The antibody Fv covered a mixed surface on a DUF7716 domain-containing protein from Pseudomonas. Helices, a short strand and neighboring loops brought aromatic and aliphatic side chains together there, among many acidic residues and a few basic ones. All structures and changes in binding described here came from computation, not experiment.

Target sequence: MIRYKNFGSLLAEVDNLDKFGTLFACKSGWAEDPSNTEILLLLGDDELENLDESGNPVLANKYGASYFFDVEIFQSVIDLQRKNNSKSNVNDYIHAINYYLENDDFYEVT

Starting design: VH: QVQLVQSGAEVKKPGASVKVSCKASGYTFTNYDMNWMRQAPGQGLEWMGWIFPDGSGTTYADKFQGRVTFTLDTSISTAYMELSRLRSDDTAVYYCARAGEFIRVALEYWGQGTLVTVSS VL: DVVMTQSPLSLPVTLGQPASISCRSSQSLSTGGRNHLLHWYLQKPGQSPQLLIYLKKIRESGVPDRFSGSGSGTDFTLKISRVEAEDVGVYYCMQSSQRPPTFGQGTKLEIK

Backbone model:
């Protein structure tokens, strides 16, 4: 398991994330202060298939985190934002992520 | 310019092996995985697997497990696919392909294809 | 493995007329928000496949806006609003939602 202190540290590593990984975060923390929300990367069957009674990974539960994104989907959101606006800042990426979470669809920059 | 240039056509007998090369240029070779597909005459595309050039691993499609090997030579930015114990139904065009810089979930760049003919 | 089934397998079209290609998955691609991991390729005669549409509906650079993609769950569609001579070839859907990625068997578009 890898812990990213905040969104900016995750975003800095976006291109190096294991594409078979899954991201977890505190949903209320992300809703209130996404920039400072800790994000967990869980890898492999030992971490992802070790579930509690509710079906959530035990490691994610230890930190109050729930499913956020599969790495490949997260990377796709970031990729499209980069393609559509090469000068994106952290808040632009947060907006694209929140759009996806809210609409189950990619944000298109106009 | 990203380019993937494959080795030339090959004719093989059943039971032999073939090794197809895919030379990459125009990008940092170790930053992207390499995918291999094949296409039998008059048939659709079939994914054979991928190799991660950063040493993180290799995945073979179940159909090819035990017969196919992917390797790399990073010093010349070249990927290789070797298929052993060839059968007549291995006759196909073999492709290497890479994801896009802004499209990492889809295969944007394809080699020109390598025809491998397996006949007695 | 997820089986992708395309229809029709052969699609003769009059120039300037619309075309529609269906792609159906053997299981839902919607698990874990992965329903967007459906892509379309065009293989023109004598050429390598080329990416046409990715993430279900996003056109690759240089692809005309007469091409559009849609769908969800198990059912996905590629539409061409007005077929042109350069559209001739074999169209493939590909899912990368579940491992391994798999292709449809192809739809051959021809001008009648």
């Amino acid at each position: 398991m890898i812990r990213y202190k905040n969104f900016g540290s995750l975003l800095a590593e976006v291109d190096n994330l294991d594409k078979f990984g899954t991201l977890f975060a505190c949903k209320s923390g992300w809703a209130e202060d996404p920039s400072n929300t800790e994000i967990l990367l869980l890898l492999g069957d030992d971490e992802l298939e070790n579930l509690d009674e509710s079906g959530n990974p035990v490691l994610a539960n230890k930190y109050g985190a729930s499913y956020f994104f599969d790495v490949e989907i997260f990377q796709s959101v970031i990729d499209l934002q980069r393609k559509n606006n090469s000068k994106s800042n952290v808040n632009d990426y947060i907006h694209a992520i929140n759009y996806y979470l809210e609409n189950d669809d990619f944000y298109e920059v106009t | 310019q990203v380019q993937l240039v494959q080795s030339g056509a090959e004719v093989k007998k059943p039971g032999a092996s073939v090794k197809v090369s895919c030379k990459a240029s125009g990008y940092t070779f170790t930053n992207y995985d390499m995918n291999w597909m094949r296409q039998a005459p008059g048939q659709g595309l079939e994914w054979m697997g991928w190799i991660f050039p950063d040493g993180s691993g290799t995945t073979y499609a179940d159909k090819f497990q035990g017969r196919v090997t992917f390797t790399l030579d990073t010093s010349i930015s070249t990927a290789y696919m070797e298929l052993s114990r060839l059968r007549s139904d291995d006759t196909a065009v073999y492709y290497c392909a890479r994801a896009g810089e802004f499209i990492r979930v889809a295969l944007e760049y394809w080699g020109q294809g390598t025809l491998v003919t397996v006949s007695s | 493995d997820v089986v992708m089934t395309q229809s029709p397998l052969s699609l003769p079209v009059t120039l300037g007329q619309p075309a529609s290609i269906s792609c159906r998955s053997s299981q839902s691609l919607s698990t874990g928000g992965r329903n967007h991991l459906l892509h379309w390729y065009l293989q023109k005669p004598g050429q390598s496949p080329q990416l046409l549409i990715y993430l279900k509906k996003i056109r690759e650079s240089g692809v005309p806006d007469r091409f559009s993609g849609s769908g969800s769950g198990t059912d996905f569609t590629l539409k061409i609003s007005r077929v042109e001579a350069e559209d001739v070839g074999v169209y493939y859907c590909m899912q990368s939602s579940q491992r391994p990625p798999t292709f449809g068997q192809g739809t051959k578009l021809e001008i009648k």

Numbering runs sequentially along each chain. Antibody residues are marked heavy or light, and unmarked residues belong to the target. At the start, CDR-H3 lay against the helix bearing D79, R82 and K83, while CDR-L1 reached the region around Y67, I73 and Y100. Each mutant was made from, and compared with, the current lead, meaning the best design up to that point.

The mutant with light G33->Q in CDR-L1 and light S97->A in CDR-L3 ranked far higher than the starting design. Glycine had offered only a backbone hydrogen bond to Y67. Glutamine lay against Y67, F69, I73 and Y100, and hydrogen-bonded to Y67 and the backbone of F68 and D70. Light H36 gained a hydrogen bond to Y100, while light R34 lost contact with I73 and light R99 lost its salt bridge to E72. Light position 97 made no lasting contact in either form, so the glutamine was the likelier source of the gain, although the pair did not isolate it. Both mutations were carried forward.

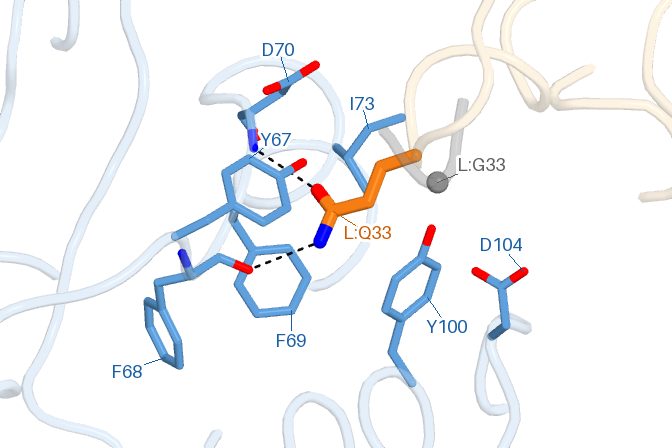
Light G33->Q beside Y67, F69, I73 and Y100, with the old side chain gray, the new one orange and target residues blue. Here and below, any dashes link polar atoms that lie close in one sampled model; a bond that most other predictions lack is treated as absent in the text.

Combining light R34->N in CDR-L1 with light R99->V in CDR-L3 was computed to be unfavorable. Light R34 had rested on D70 and formed a salt bridge with E72, whereas the short, neutral asparagine only grazed D70. Light Q33 also lost its bond to the F68 backbone. Valine preserved the contact of light position 99 with F20, which made the missing charge pair the more plausible cause. The current lead stood.

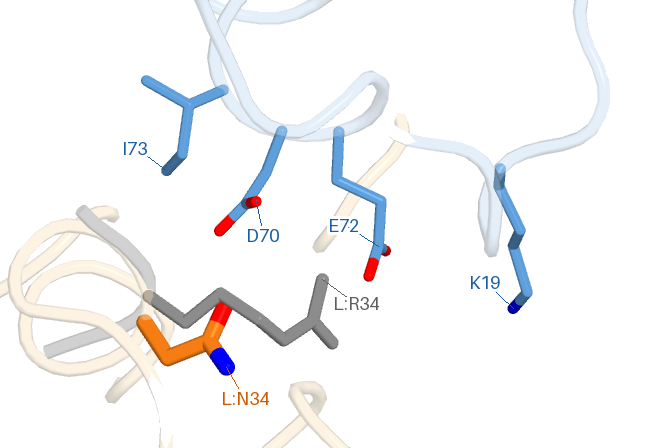
Light R34->N with K19, D70, E72 and I73.

With heavy A99->P in CDR-H3 and light E60->D in CDR-L2, the design ranked higher and became the current lead. Shortening the acid reduced a salt bridge with K83 to a glancing contact, but light S61 picked up a hydrogen bond to that lysine. Neither alanine nor proline at heavy position 99 steadily touched the target. Proline restricts the backbone and may have stiffened the loop, but the contacts did not settle which mutation helped.

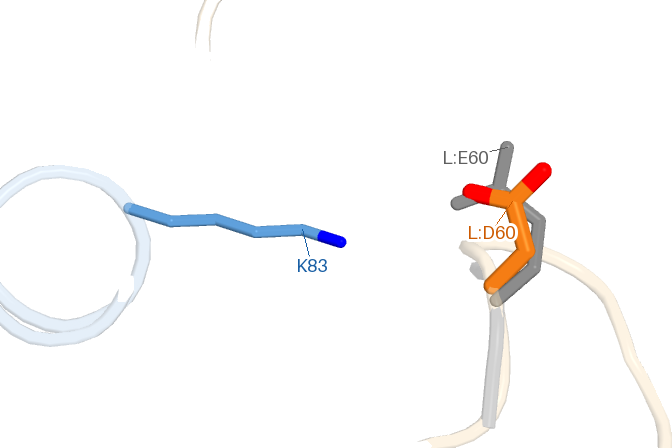
Light E60->D next to K83.

Light Q33->N was predicted to be very harmful and was not kept. Asparagine still hydrogen-bonded to Y67 and touched Y67, I73 and Y100, but it lost F69 and the bonds to the backbone of F68 and D70. Farther away, the bond from light S61 to K83 disappeared. The two side chains carry the same amide and differ by one methylene, so reach appeared to be what let glutamine engage the strand.

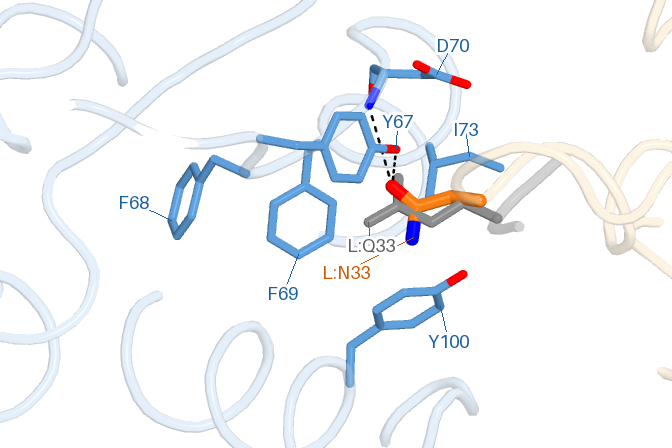
Light Q33->N among Y67, F68, F69, D70, I73 and Y100.

Light Q33->V together with light I58->K in CDR-L2 ranked far lower. The mutant could not be placed reliably on the target, so its contacts were unknown. Valine lacks the amide that had bonded to the strand, and lysine put a charge where isoleucine had lain against L80, F106 and E108. Either could have been responsible, and both were dropped.

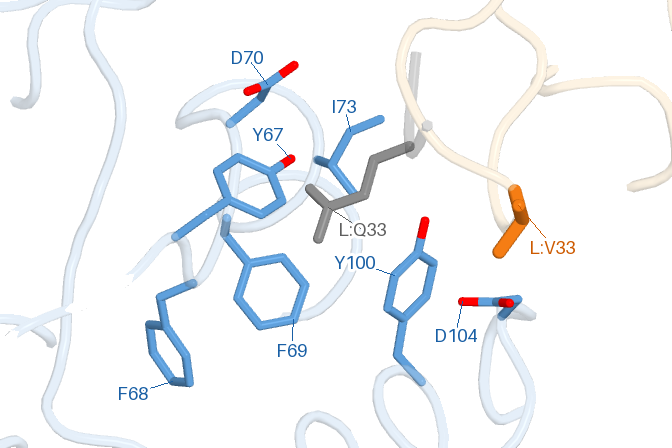
Light Q33->V, laid onto the earlier design's pose, near Y67, F69, I73 and Y100.

The single CDR-L1 mutation light H36->I was computed to be strongly unfavorable, leaving the current lead in place. Histidine had nestled against Y100 and F106 while hydrogen-bonding to Y100 and the backbone of D104. Isoleucine kept both aromatic neighbors and added I73, but made neither bond. Extra nonpolar contact apparently could not replace a ring able to pack and hydrogen-bond at once.

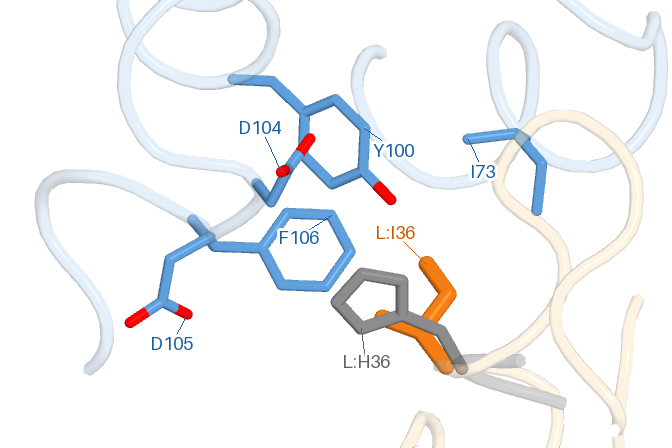
Light H36->I with I73, Y100, D104 and F106.

Light R34->Y ranked far lower and was set aside. Tyrosine stayed against D70 and hydrogen-bonded to it, but the arginine's salt bridges to D70 and E72 were gone. Taken with the earlier asparagine mutant, this suggested that the two carboxylates were better served by a positive charge than by a neutral donor, whether small or large.

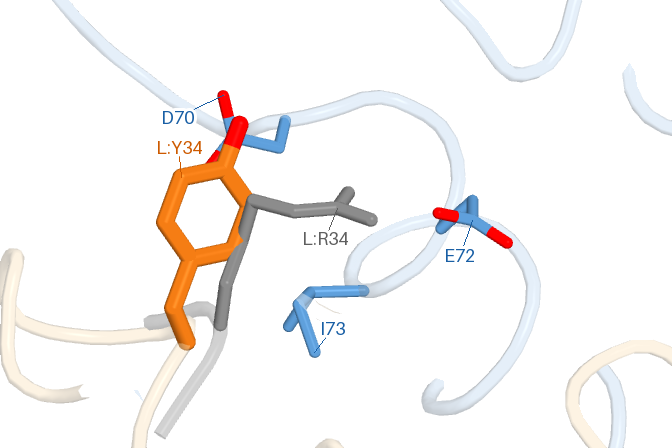
Light R34->Y beside D70, E72 and I73.

Pairing heavy V105->W in CDR-H3 with light Q33->Y was predicted to be very harmful, and the current lead was retained. No trustworthy model of the complex emerged. The valine had only brushed E72 and S76, while the glutamine had been closely surrounded. Large rings might have crowded either site, and tyrosine was unlikely to reproduce the amide's hydrogen bonds.

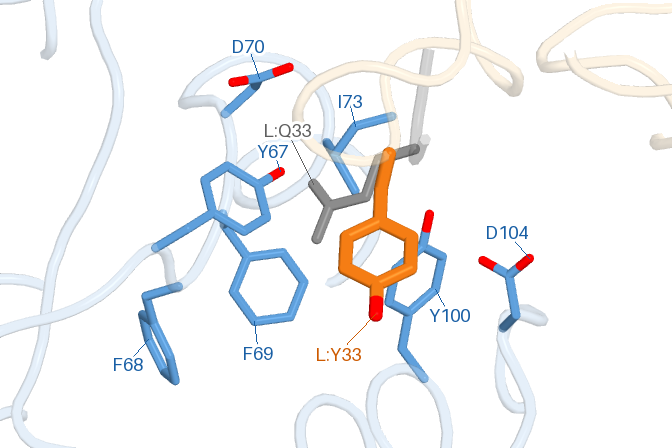
Light Q33->Y with Y67, F68, F69, D70 and Y100.

The mutant carrying heavy V105->L and light I58->V ranked far lower and was discarded. Its position on the target was uncertain. Valine may have covered less of the L80, F106 and E108 patch than light I58 had, and leucine may have fitted poorly near E72 and S76. The earlier contacts did not really explain so large a penalty for two conservative changes.

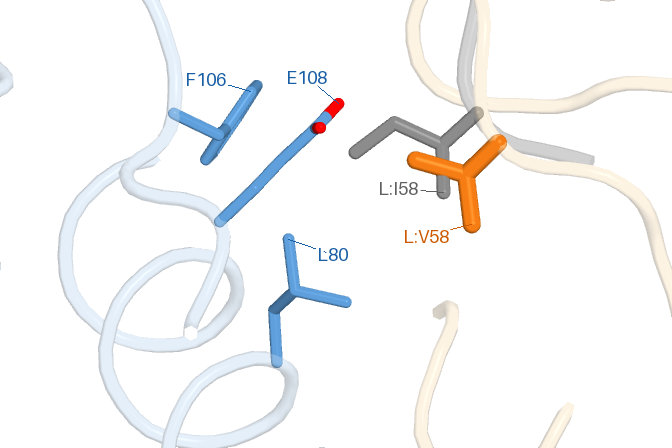
Light I58->V near L80, F106 and E108.

In CDR-H3, heavy F102->E was computed to be strongly unfavorable and was not adopted. Phenylalanine had lain across R82 and K83. Glutamate touched only K83 and formed no salt bridge with either. Among several shifts elsewhere, light H36 and light S61 lost their hydrogen bonds to Y100 and K83, respectively. Arginine and lysine have long hydrocarbon stems, and here they seemed to serve as a packing surface more than as partners for an acid.

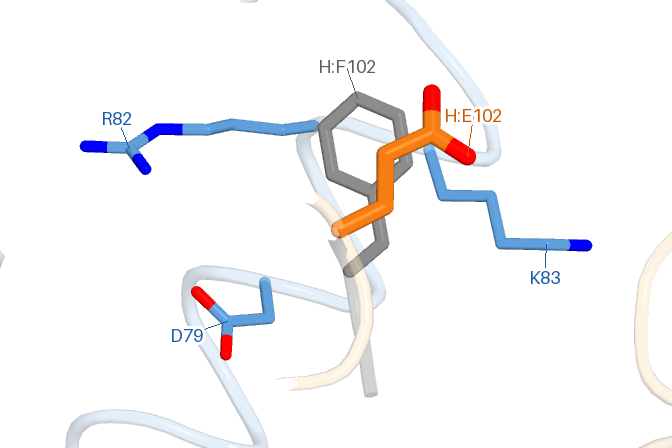
Heavy F102->E beside D79, R82 and K83.

The adjacent CDR-H3 mutations heavy R104->I and heavy V105->T were predicted to be very harmful together, and neither was kept. The arginine had formed salt bridges with D15 and D79 and leaned on Q75, despite the like charge of R82 nearby. Isoleucine could supply neither bridge, and threonine added a hydroxyl where valine had skimmed E72 and S76. Lost charge pairing was a reasonable explanation, but there was no dependable structure to check it against.

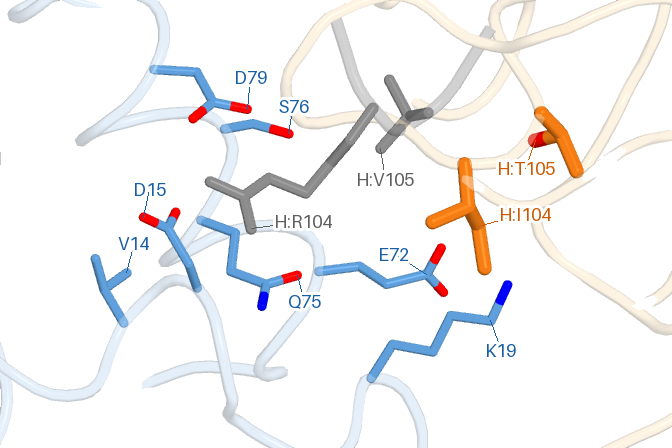
Heavy R104->I and heavy V105->T, laid onto the earlier design's pose, with D15, E72, Q75, S76 and D79.

Light R99->E ranked higher, and this mutant became the current lead. Glutamate rested on F20 as arginine had, and the only added contact was between light H36 and D104. The arginine's original salt bridge to E72 had already gone, so reversing the charge broke no ion pair. Why an acid was preferred was not evident from the contacts.

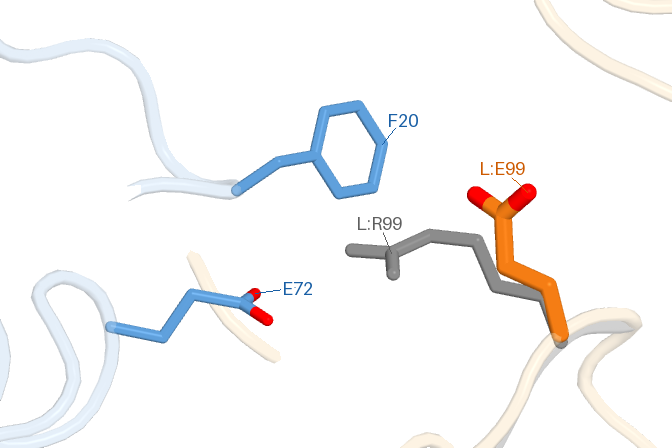
Light R99->E with F20 and E72.

Heavy R104->H combined with light Q33->Y was computed to be strongly unfavorable, so the current lead held. The model gave no reliable binding geometry. Histidine, shorter than arginine and mostly neutral, was unlikely to bridge D15 and D79, and tyrosine again removed the amide that had bonded to the strand. Their shares of the loss could not be separated.

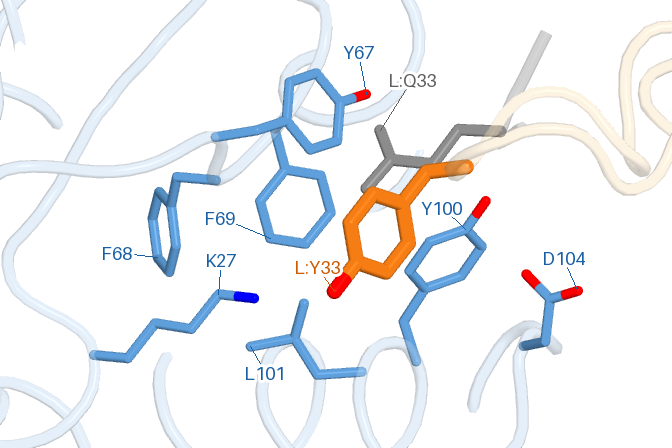
Light Q33->Y near Y67, F69, Y100, L101 and D104.

Introducing heavy F102->T along with light K57->S in CDR-L2 gave a mutant that ranked far lower and was not carried forward. In place of the ring's packing against R82 and K83, threonine made only marginal contact with D79 and K83. Serine scarcely reached D105, with which lysine had both packed and formed a salt bridge, and light H36 lost its packing against D104. Both smaller side chains gave up contacts, and both may have contributed.

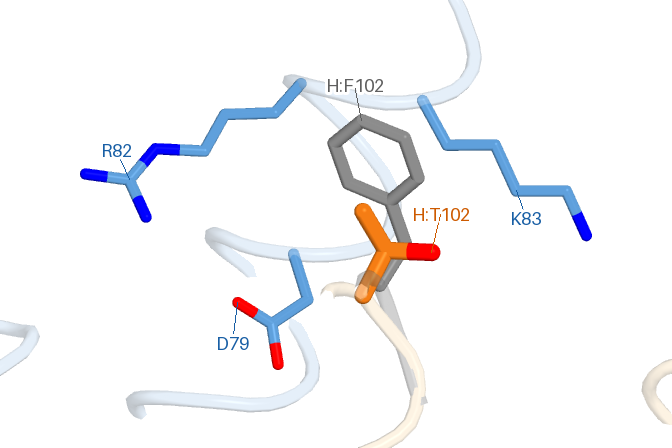
Heavy F102->T with D79, R82 and K83.

Heavy R104->K with light L37->I in CDR-L1 was predicted to be very harmful, and its arrangement on the target remained unresolved. Lysine kept the charge but lacked the broad guanidinium group that had spanned D15 and D79. Isoleucine branches closer to the backbone than leucine and might have disturbed the contact with I73. The pair could not show whether lysine alone would have been tolerated.

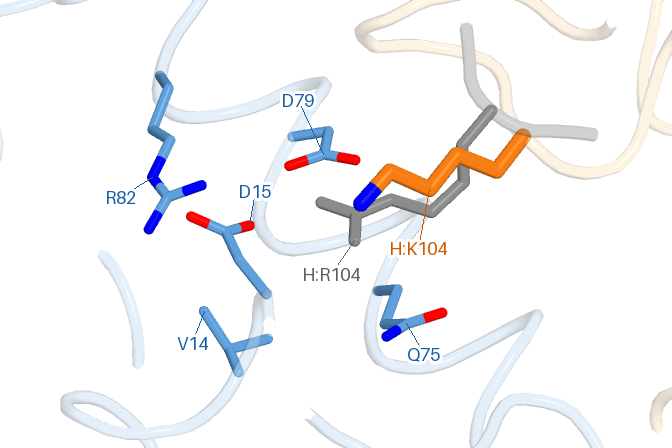
Heavy R104->K among D15, Q75, D79 and R82.

The best design overall carried heavy A99->P with light G33->Q, light E60->D, light S97->A and light R99->E. It ranked far higher than the start, and its interface was predicted with confidence.

Final design: VH: QVQLVQSGAEVKKPGASVKVSCKASGYTFTNYDMNWMRQAPGQGLEWMGWIFPDGSGTTYADKFQGRVTFTLDTSISTAYMELSRLRSDDTAVYYCARPGEFIRVALEYWGQGTLVTVSS VL: DVVMTQSPLSLPVTLGQPASISCRSSQSLSTGQRNHLLHWYLQKPGQSPQLLIYLKKIRDSGVPDRFSGSGSGTDFTLKISRVEAEDVGVYYCMQSAQEPPTFGQGTKLEIK

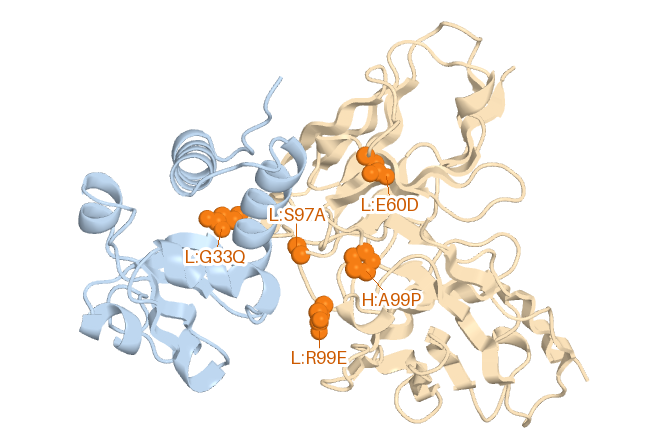
The whole final complex, with the target pale blue, the binder pale orange and side chains that differ from the start shown as orange spheres.

The predictions favored a binder anchored by CDR-L1 and CDR-H3, and single mutations gave the clearest evidence at four positions. Light 33 called for glutamine, long enough to lie among Y67, F69, I73 and Y100 and still bond to the strand backbone. Light 34 called for arginine facing D70 and E72, light 36 for a hydrogen-bonding histidine ring against Y100 and F106, and heavy 102 for phenylalanine across R82 and K83. Evidence from paired mutations, and therefore less certain, supported keeping heavy R104 between D15 and D79, light K57 at D105, light L37 at I73, light I58 at L80 and a compact valine at heavy 105. Glutamate was preferred to arginine at light 99, beside F20, for reasons that remained unclear.

The changes to avoid, by the same predictions, were shortening the glutamine, neutralizing the basic residues that paired with target acids, trading the histidine's hydrogen bonds for nonpolar contact, and replacing an aromatic ring with an acid merely because its target neighbors were basic.